Q: The target is a site-specific DNA-methyltransferase (adenine-specific), with this sequence: MHIIKSMNQNGRAGVVVPHGVLFRGGSEGRIREQIIKNNIIDAIISLPSKLFYGTGIPAAIFIFNKNKPENKKGKILFIEAEKDYLEGKNQNTLRVQDIDKIVKAYDDYKNIEKFARVVDVKEIEENEFNLNVRRYIDSAETEEIIDIKKVLVELKDLEEEREKIDKKVKNYIKELKY

The starting design is a 75-residue minibinder: DKLDAYILRNIILLSFEVSPEFAVNLETHALVFDVDVDEKRRIIYMDISSVDLKTGKAKLLRPNVKIIYTEEDLN

Predicted structure:
């Protein structure tokens, strides 16, 4: 966060952070809003889980540039690289082709279906300054619809169970009055 | 541009190189690459730090890393 204030001389930075930094609220959210509005974020890259020794926490990379070219001002490139890795027993790795894919997408700076998207800052503002990469790459609407149907089935099952219990209680009450 | 892409590649590679010193703290710390470029001499300079996200206190892991590059490296 205050890392941005120290960038004056160099103008470029890379920051590896826990994935939650992209969407956590409070003071982090206010700092994130300021950083987005200052047009210093060049790209955000979401990495696979278990890449780093001793932790399973997914990480993300912020690429900062205080001197963005005019054609990139007001835009942030999102790269969803969470699925591009070599799975290991206790640790995942990025192969040369996995790194090449990320670097190529960053260099091209354009939309790639299911992998990369150039997003206007105004759309990010409409999403409450949430920087979760998948939000802009995937359609969360399909997953929400599926979740709603699952919840509705569960609710119906619970209502049926409640009705069965109610009938049992009513029957017990009748027997006791005898 | 190709230079920025090459810088990203090296950020990714270097993050794995310093991972044993840093990654146990990823829940609470950020790994910061402060990057400067001398395009005339074709040298990329990096300082790599671990920064506590709560306190902002920084620990310098790799001072003044120099990466000399060629036109071929940018392809």
């Amino acid at each position: 966060m205050h890392i941005i204030k120290s960038m004056n001389q160099n103008g470029r930075a890379g920051v590896v952070v826990p994935h939650g930094v992209l969407f956590r609220g409070g003071s982090e959210g206010r700092i994130r809003e300021q950083i987005i509005k200052n047009n210093i974020i060049d790209a955000i890259i979401s990495l696979p889980s278990k890449l780093f020794y001793g932790t399973g926490i997914p990480a993300a990379i912020f690429i900062f540039n205080k001197n963005k070219p005019e054609n990139k001002k007001g835009k942030i490139l999102f790269i969803e690289a969470e699925k591009d890795y070599l799975e290991g027993k206790n640790q995942n790795t990025l192969r040369v082709q996995d790194i090449d894919k990320i670097v190529k997408a960053y260099d091209d700076y354009k939309n790639i279906e299911k992998f990369a998207r150039v997003v206007d800052v105004k759309e990010i503002e409409e999403n409450e300054f949430n920087l979760n990469v998948r939000r802009y790459i995937d359609s969360a609407e399909t997953e929400e619809i599926i979740d709603i149907k699952k919840v509705l089935v569960e609710l119906k099952d619970l209502e049926e169970e409640r009705e069965k219990i109610d009938k049992k209680v009513k029957n017990y009450i009748k027997e006791l009055k005898y | 541009d190709k230079l920025d892409a090459y810088i990203l590649r090296n950020i990714i590679l270097l993050s794995f190189e310093v991972s044993p010193e840093f990654a146990v703290n990823l829940e609470t710390h950020a790994l910061v690459f402060d990057v400067d470029v001398d395009e005339k001499r074709r040298i990329i300079y990096m300082d790599i730090s671990s920064v506590d996200l709560k306190t902002g206190k920084a620990k310098l892991l790799r001072p003044n890393v120099k990466i000399i590059y060629t036109e071929e490296d940018l392809n």

What does the site look like?

A: All the structures here are predictions, and effects on binding are computed from them rather than measured. The binder's first helix lies along a hydrophobic surface that includes target I45, F52, I63 and I99, with salt bridges to target R12, D100 and D107. The binder's first strand pairs with a target strand through backbone hydrogen bonds to R12, G14 and V16. Each mutant is made from the incumbent, the best design so far, and compared with it.

Q: What happens with D to S at position 1 and L to H at position 13 of the binder?

A: This mutant ranks better and becomes the incumbent. Before and after, position 1 at the chain's tip only grazes target K72 and D107, and position 13 in the helix grazes target I99. Binder R9 gains packing against target V103, but the contacts explain little, and neither mutation can be credited alone.

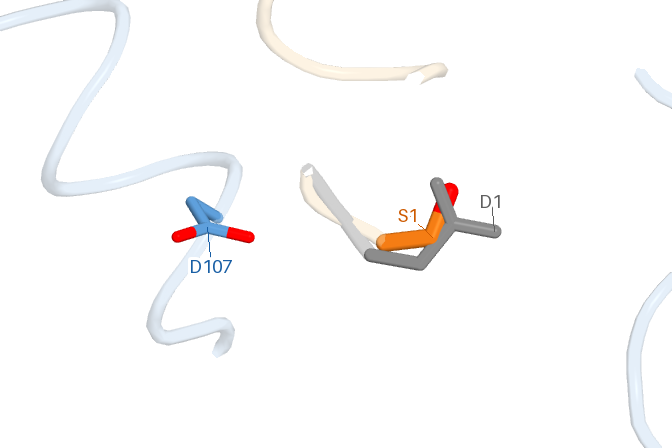
D to S at position 1 near target D107, with the old side chain gray, the new one orange and target residues blue. Dashes in these pictures mark polar contacts in a single prediction; the text goes by what most predictions agree on, which may be fewer bonds.

Q: What about L to N at position 31?

A: It ranks worse. This strand residue keeps its backbone hydrogen bond to target V16 but stops packing against it, as does binder L26, although binder A23 gains contact with target F52. A polar amide probably suits the valine's surroundings less well than a hydrocarbon does.

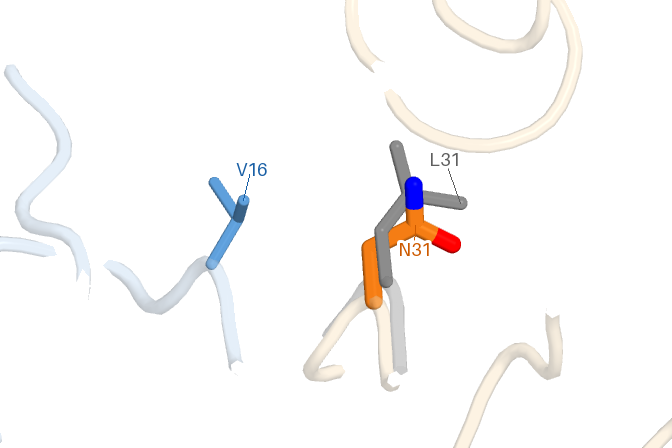
L to N at position 31, beside target V16.

Q: And D to E at position 4?

A: That ranks far worse. In the helix, binder D4 forms a salt bridge with target R12 and rests against target Y106, whereas the mutant cannot be placed reliably on the target. Since the charge is unchanged, the likely trouble is glutamate's extra length.

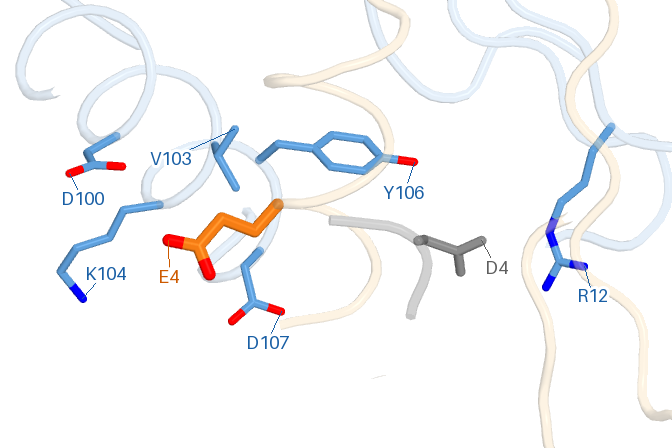
D to E at position 4, laid onto the incumbent's pose, with target R12, Y106 and D107.

Q: How does R to K at position 9 fare?

A: It ranks about the same, so the incumbent keeps arginine. From the helix, either side chain makes a salt bridge with target D100 and lies against target V103. A long chain with a positive tip appears to be enough.

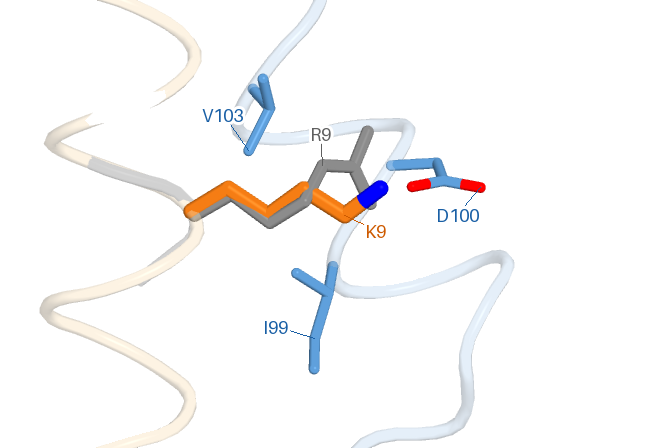
R to K at position 9, with target I99, D100 and V103.

Q: What comes of F to L at position 16 with L to Q at position 53?

A: The pair ranks far worse. In the incumbent, helix residue F16 nestles against target L51, F52 and L94, and loop residue L53 meets target P18. The mutant has no dependable predicted arrangement. Shrinking one hydrophobic side chain and making another polar may weaken both patches, but this mutant cannot separate the effects.

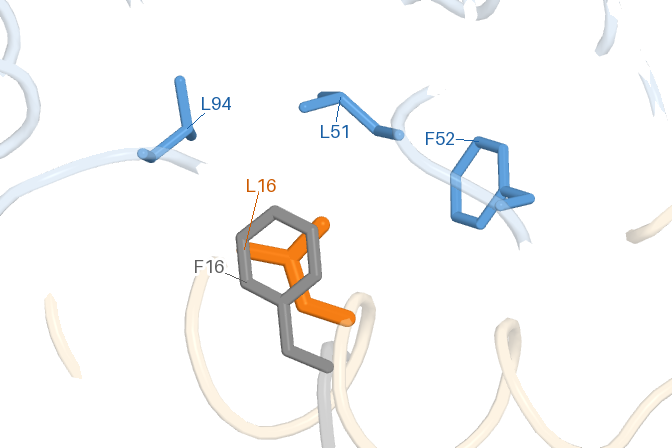
F to L at position 16, with target L51, F52 and L94.

Q: Suppose E to D at position 27 comes with F to H at position 33?

A: The result ranks far worse, and its placement is uncertain. Binder E27, in a loop, hydrogen-bonds to target T55 and contacts both it and I57. Binder F33 pairs with the backbone of target G14 and covers that glycine. A shorter acid may fall short of the threonine, or a more polar ring may cover the glycine poorly.

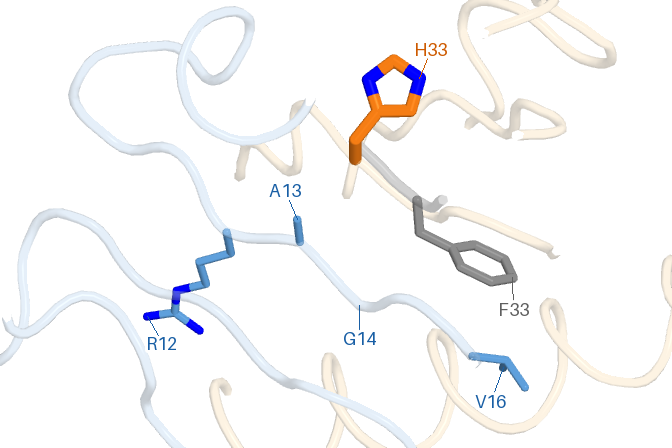
F to H at position 33, with target R12, A13, G14 and V16.

Q: What does F to W at position 16 do?

A: Tryptophan ranks worse. It keeps contact with target L94 and picks up T93, but gives up target L51 and F52, while binder L26 loses target V16. The larger ring seems unable to settle where phenylalanine sits.

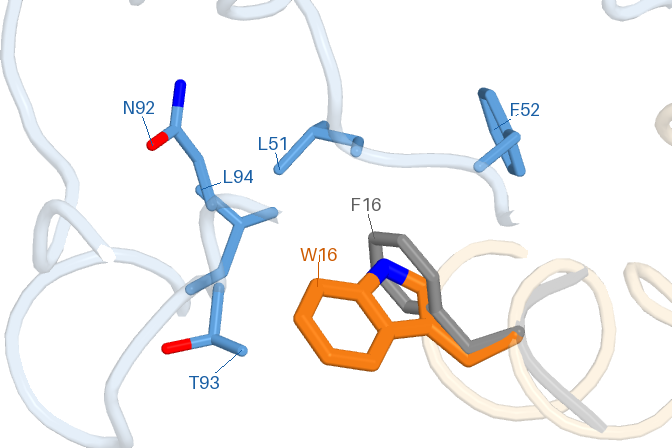
F to W at position 16, with target L51, F52, T93 and L94.

Q: And A to E at position 30?

A: This one ranks better, and the mutation joins the incumbent. Alanine, in the binder's strand, only brushes target I3, V15, V16 and V17, whereas glutamate packs against target M1, V15 and V17. Binder L53 also gains target V21. No salt bridge appears, so the benefit plausibly comes from reach more than charge.

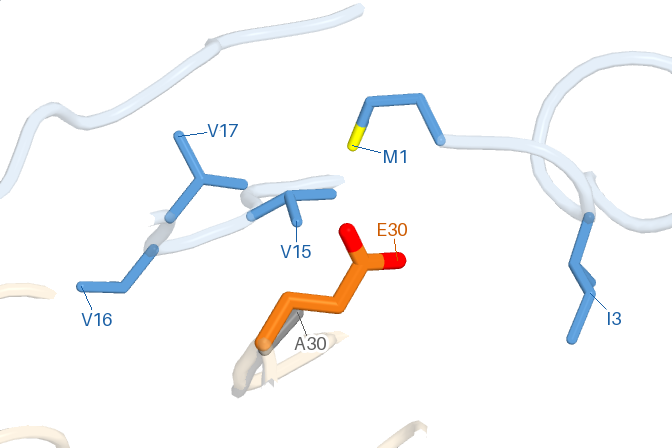
A to E at position 30, with target M1, I3, V15, V16 and V17.

Q: How about L to I at position 31?

A: The ranking is essentially unchanged, and leucine stays. Isoleucine keeps the backbone hydrogen bond with target V16 and loses the packing, just as asparagine does. That suggests asparagine's cost lies in its polarity or weaker preference for strands, more than in that lost contact.

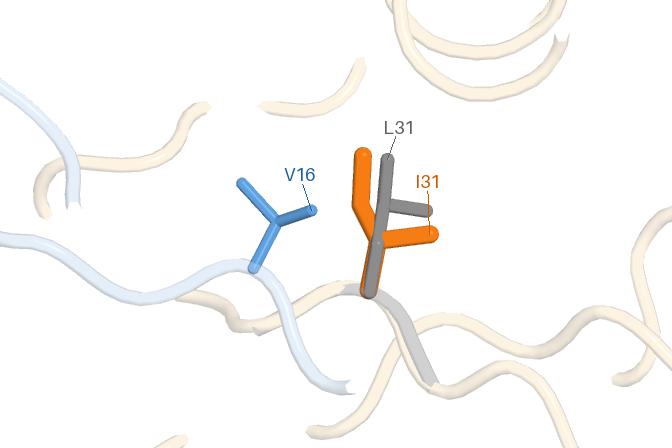
L to I at position 31, beside target V16.

Q: What if F to L at position 16 is paired with S to V at position 19?

A: This mutant ranks about level with the incumbent and is not carried forward. Binder L16 retains target F52 but loses L51 and L94, and helix position 19 touches target F52 either way. Binder L8, S15 and L53 lose target V103, F52 and V21, respectively. The contacts don't explain this tolerance. Valine may compensate, or glutamine at 53 may be the main problem in the earlier pair.

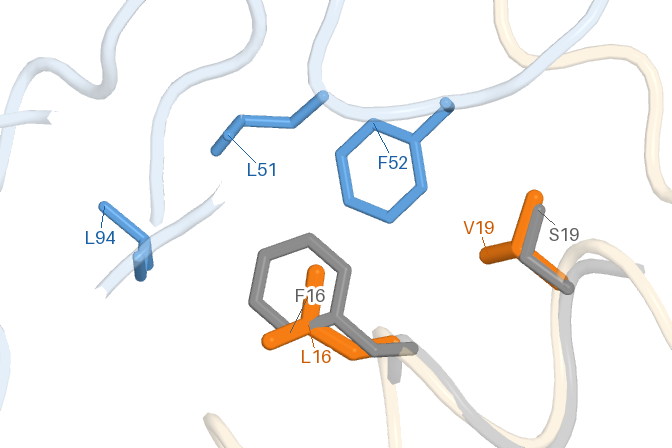
F to L at position 16 and S to V at position 19, with target L51, F52 and L94.

Q: Where does E to F at position 30 land?

A: It ranks worse. The ring still meets target V15 and V17 but misses M1, and binder L8 and L53 lose target V103 and V21. A rigid aromatic probably fits here less readily than flexible glutamate.

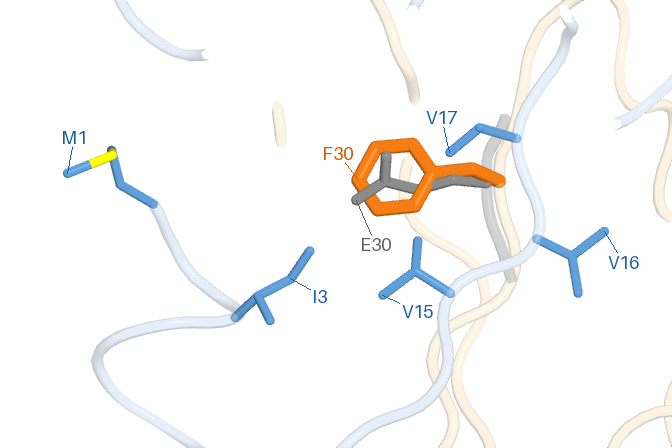
E to F at position 30, with target M1, V15 and V17.

Q: And V to R at position 35?

A: Arginine ranks worse. Valine pairs with the backbone of target R12 and packs against it. Arginine keeps the packing but trades the pairing for a backbone hydrogen bond to target N10, and it brings a positive charge close to R12. Repulsion may unsettle the wider interface: binder D4 and L8 lose target Y106 and V103, and binder E27 loses its hydrogen bond to target T55.

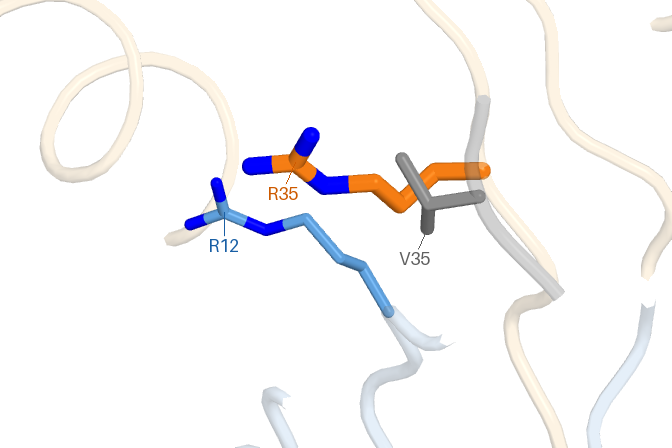
V to R at position 35, beside target R12.

Q: What about E to F at position 30 together with V to Y at position 37?

A: Together they rank far worse. Binder F30 contacts target I3, V15 and V17 but not M1. Farther along the strand, tyrosine presses against target R12, which valine hardly reaches. Binder D36 gains a hydrogen bond to target N10, and binder L53 loses target V21. Since F30 alone costs less, tyrosine seems to add harm, though its contacts don't show why.

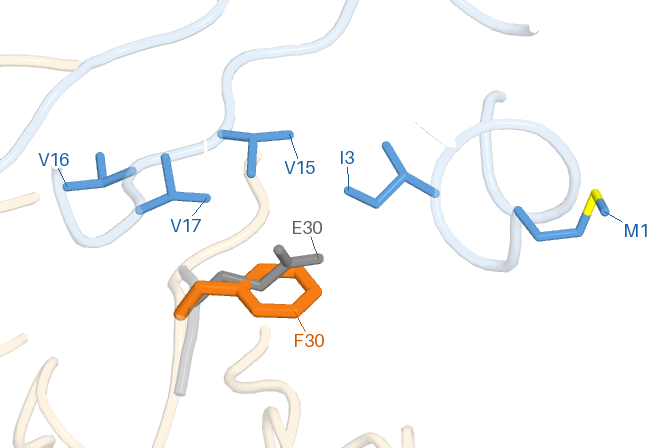
E to F at position 30, with target M1, I3, V15 and V17.

Q: How do H to Q at position 13 and V to I at position 35 compare?

A: They rank about the same as the incumbent, which stays. Position 13 still only skims target I99. Isoleucine preserves the backbone pairing and packing with target R12 and adds target A13. Binder R9 gains target I99, while binder L53 loses target V21. Both valine and isoleucine are uncharged and favor strands, which may explain the tolerance.

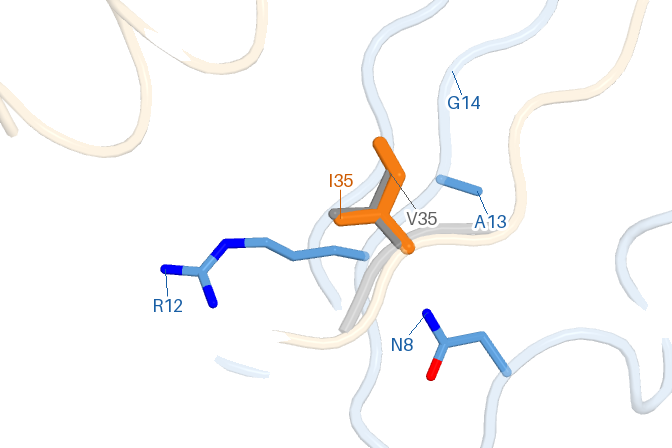
V to I at position 35, with target N8, R12, A13 and G14.

Q: What follows from L to V at position 31 with F to R at position 33?

A: The mutant ranks far worse, with no trustworthy model of the complex. The original residues pair with and pack against target V16 and G14, respectively. Both mutants that put a more polar residue at 33 fare badly, which casts suspicion on that position, but neither isolates it.

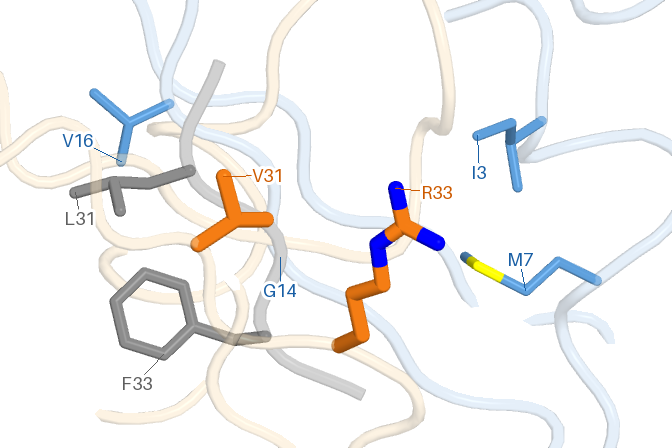
F to R at position 33 and L to V at position 31, laid onto the incumbent's pose, with target I3, M7, G14 and V16.

Q: And E to P at position 30?

A: Proline ranks far worse. It keeps target V17 but loses M1 and V15. Binder L8, E27 and L53 lose packing with target V103, T55 and V21, respectively, though binder D36 gains target N10. Proline constrains the backbone and lacks an amide hydrogen, so it probably distorts the pairing strand.

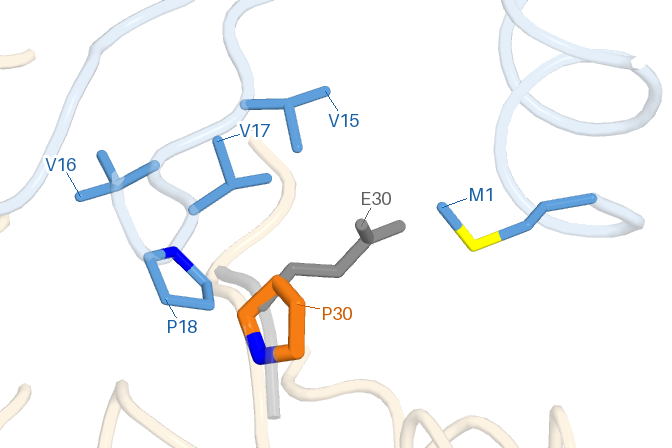
E to P at position 30, with target M1, V15, V16, V17 and P18.

Q: Which design is best overall?

A: The incumbent, carrying D to S at position 1, L to H at position 13 and A to E at position 30. It ranks far better than the start, and its interface is predicted with confidence. Its sequence is: SKLDAYILRNIIHLSFEVSPEFAVNLETHELVFDVDVDEKRRIIYMDISSVDLKTGKAKLLRPNVKIIYTEEDLN

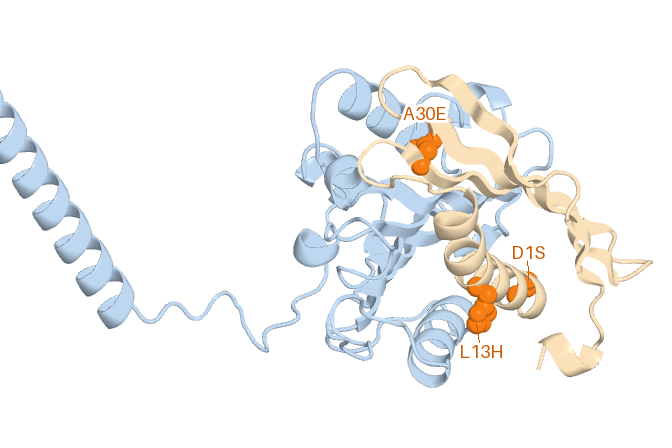
The whole final complex, with the target pale blue, the binder pale orange and side chains that differ from the start as orange spheres.

Q: What does this target want from a binder?

A: The predictions favor a strand whose positions 31, 33 and 35 pair with target V16, G14 and R12. That means leucine or isoleucine at 31, probably phenylalanine at 33, and valine or perhaps isoleucine at 35, with glutamate at 30 reaching target M1, V15 and V17.

On the helix, they favor aspartate at 4 for target R12, arginine or lysine at 9 for target D100, and a hydrophobic residue no larger than phenylalanine at 16. Binder L8 and I12 also supply modelled packing, though neither is varied, and the loop contacts of binder E27 and L53 look worth keeping, on evidence from paired mutations only.

The predictions disfavor a longer acid at 4, tryptophan at 16, phenylalanine or especially proline at 30, asparagine at 31, a positive charge at 35 beside target R12, and probably tyrosine at 37.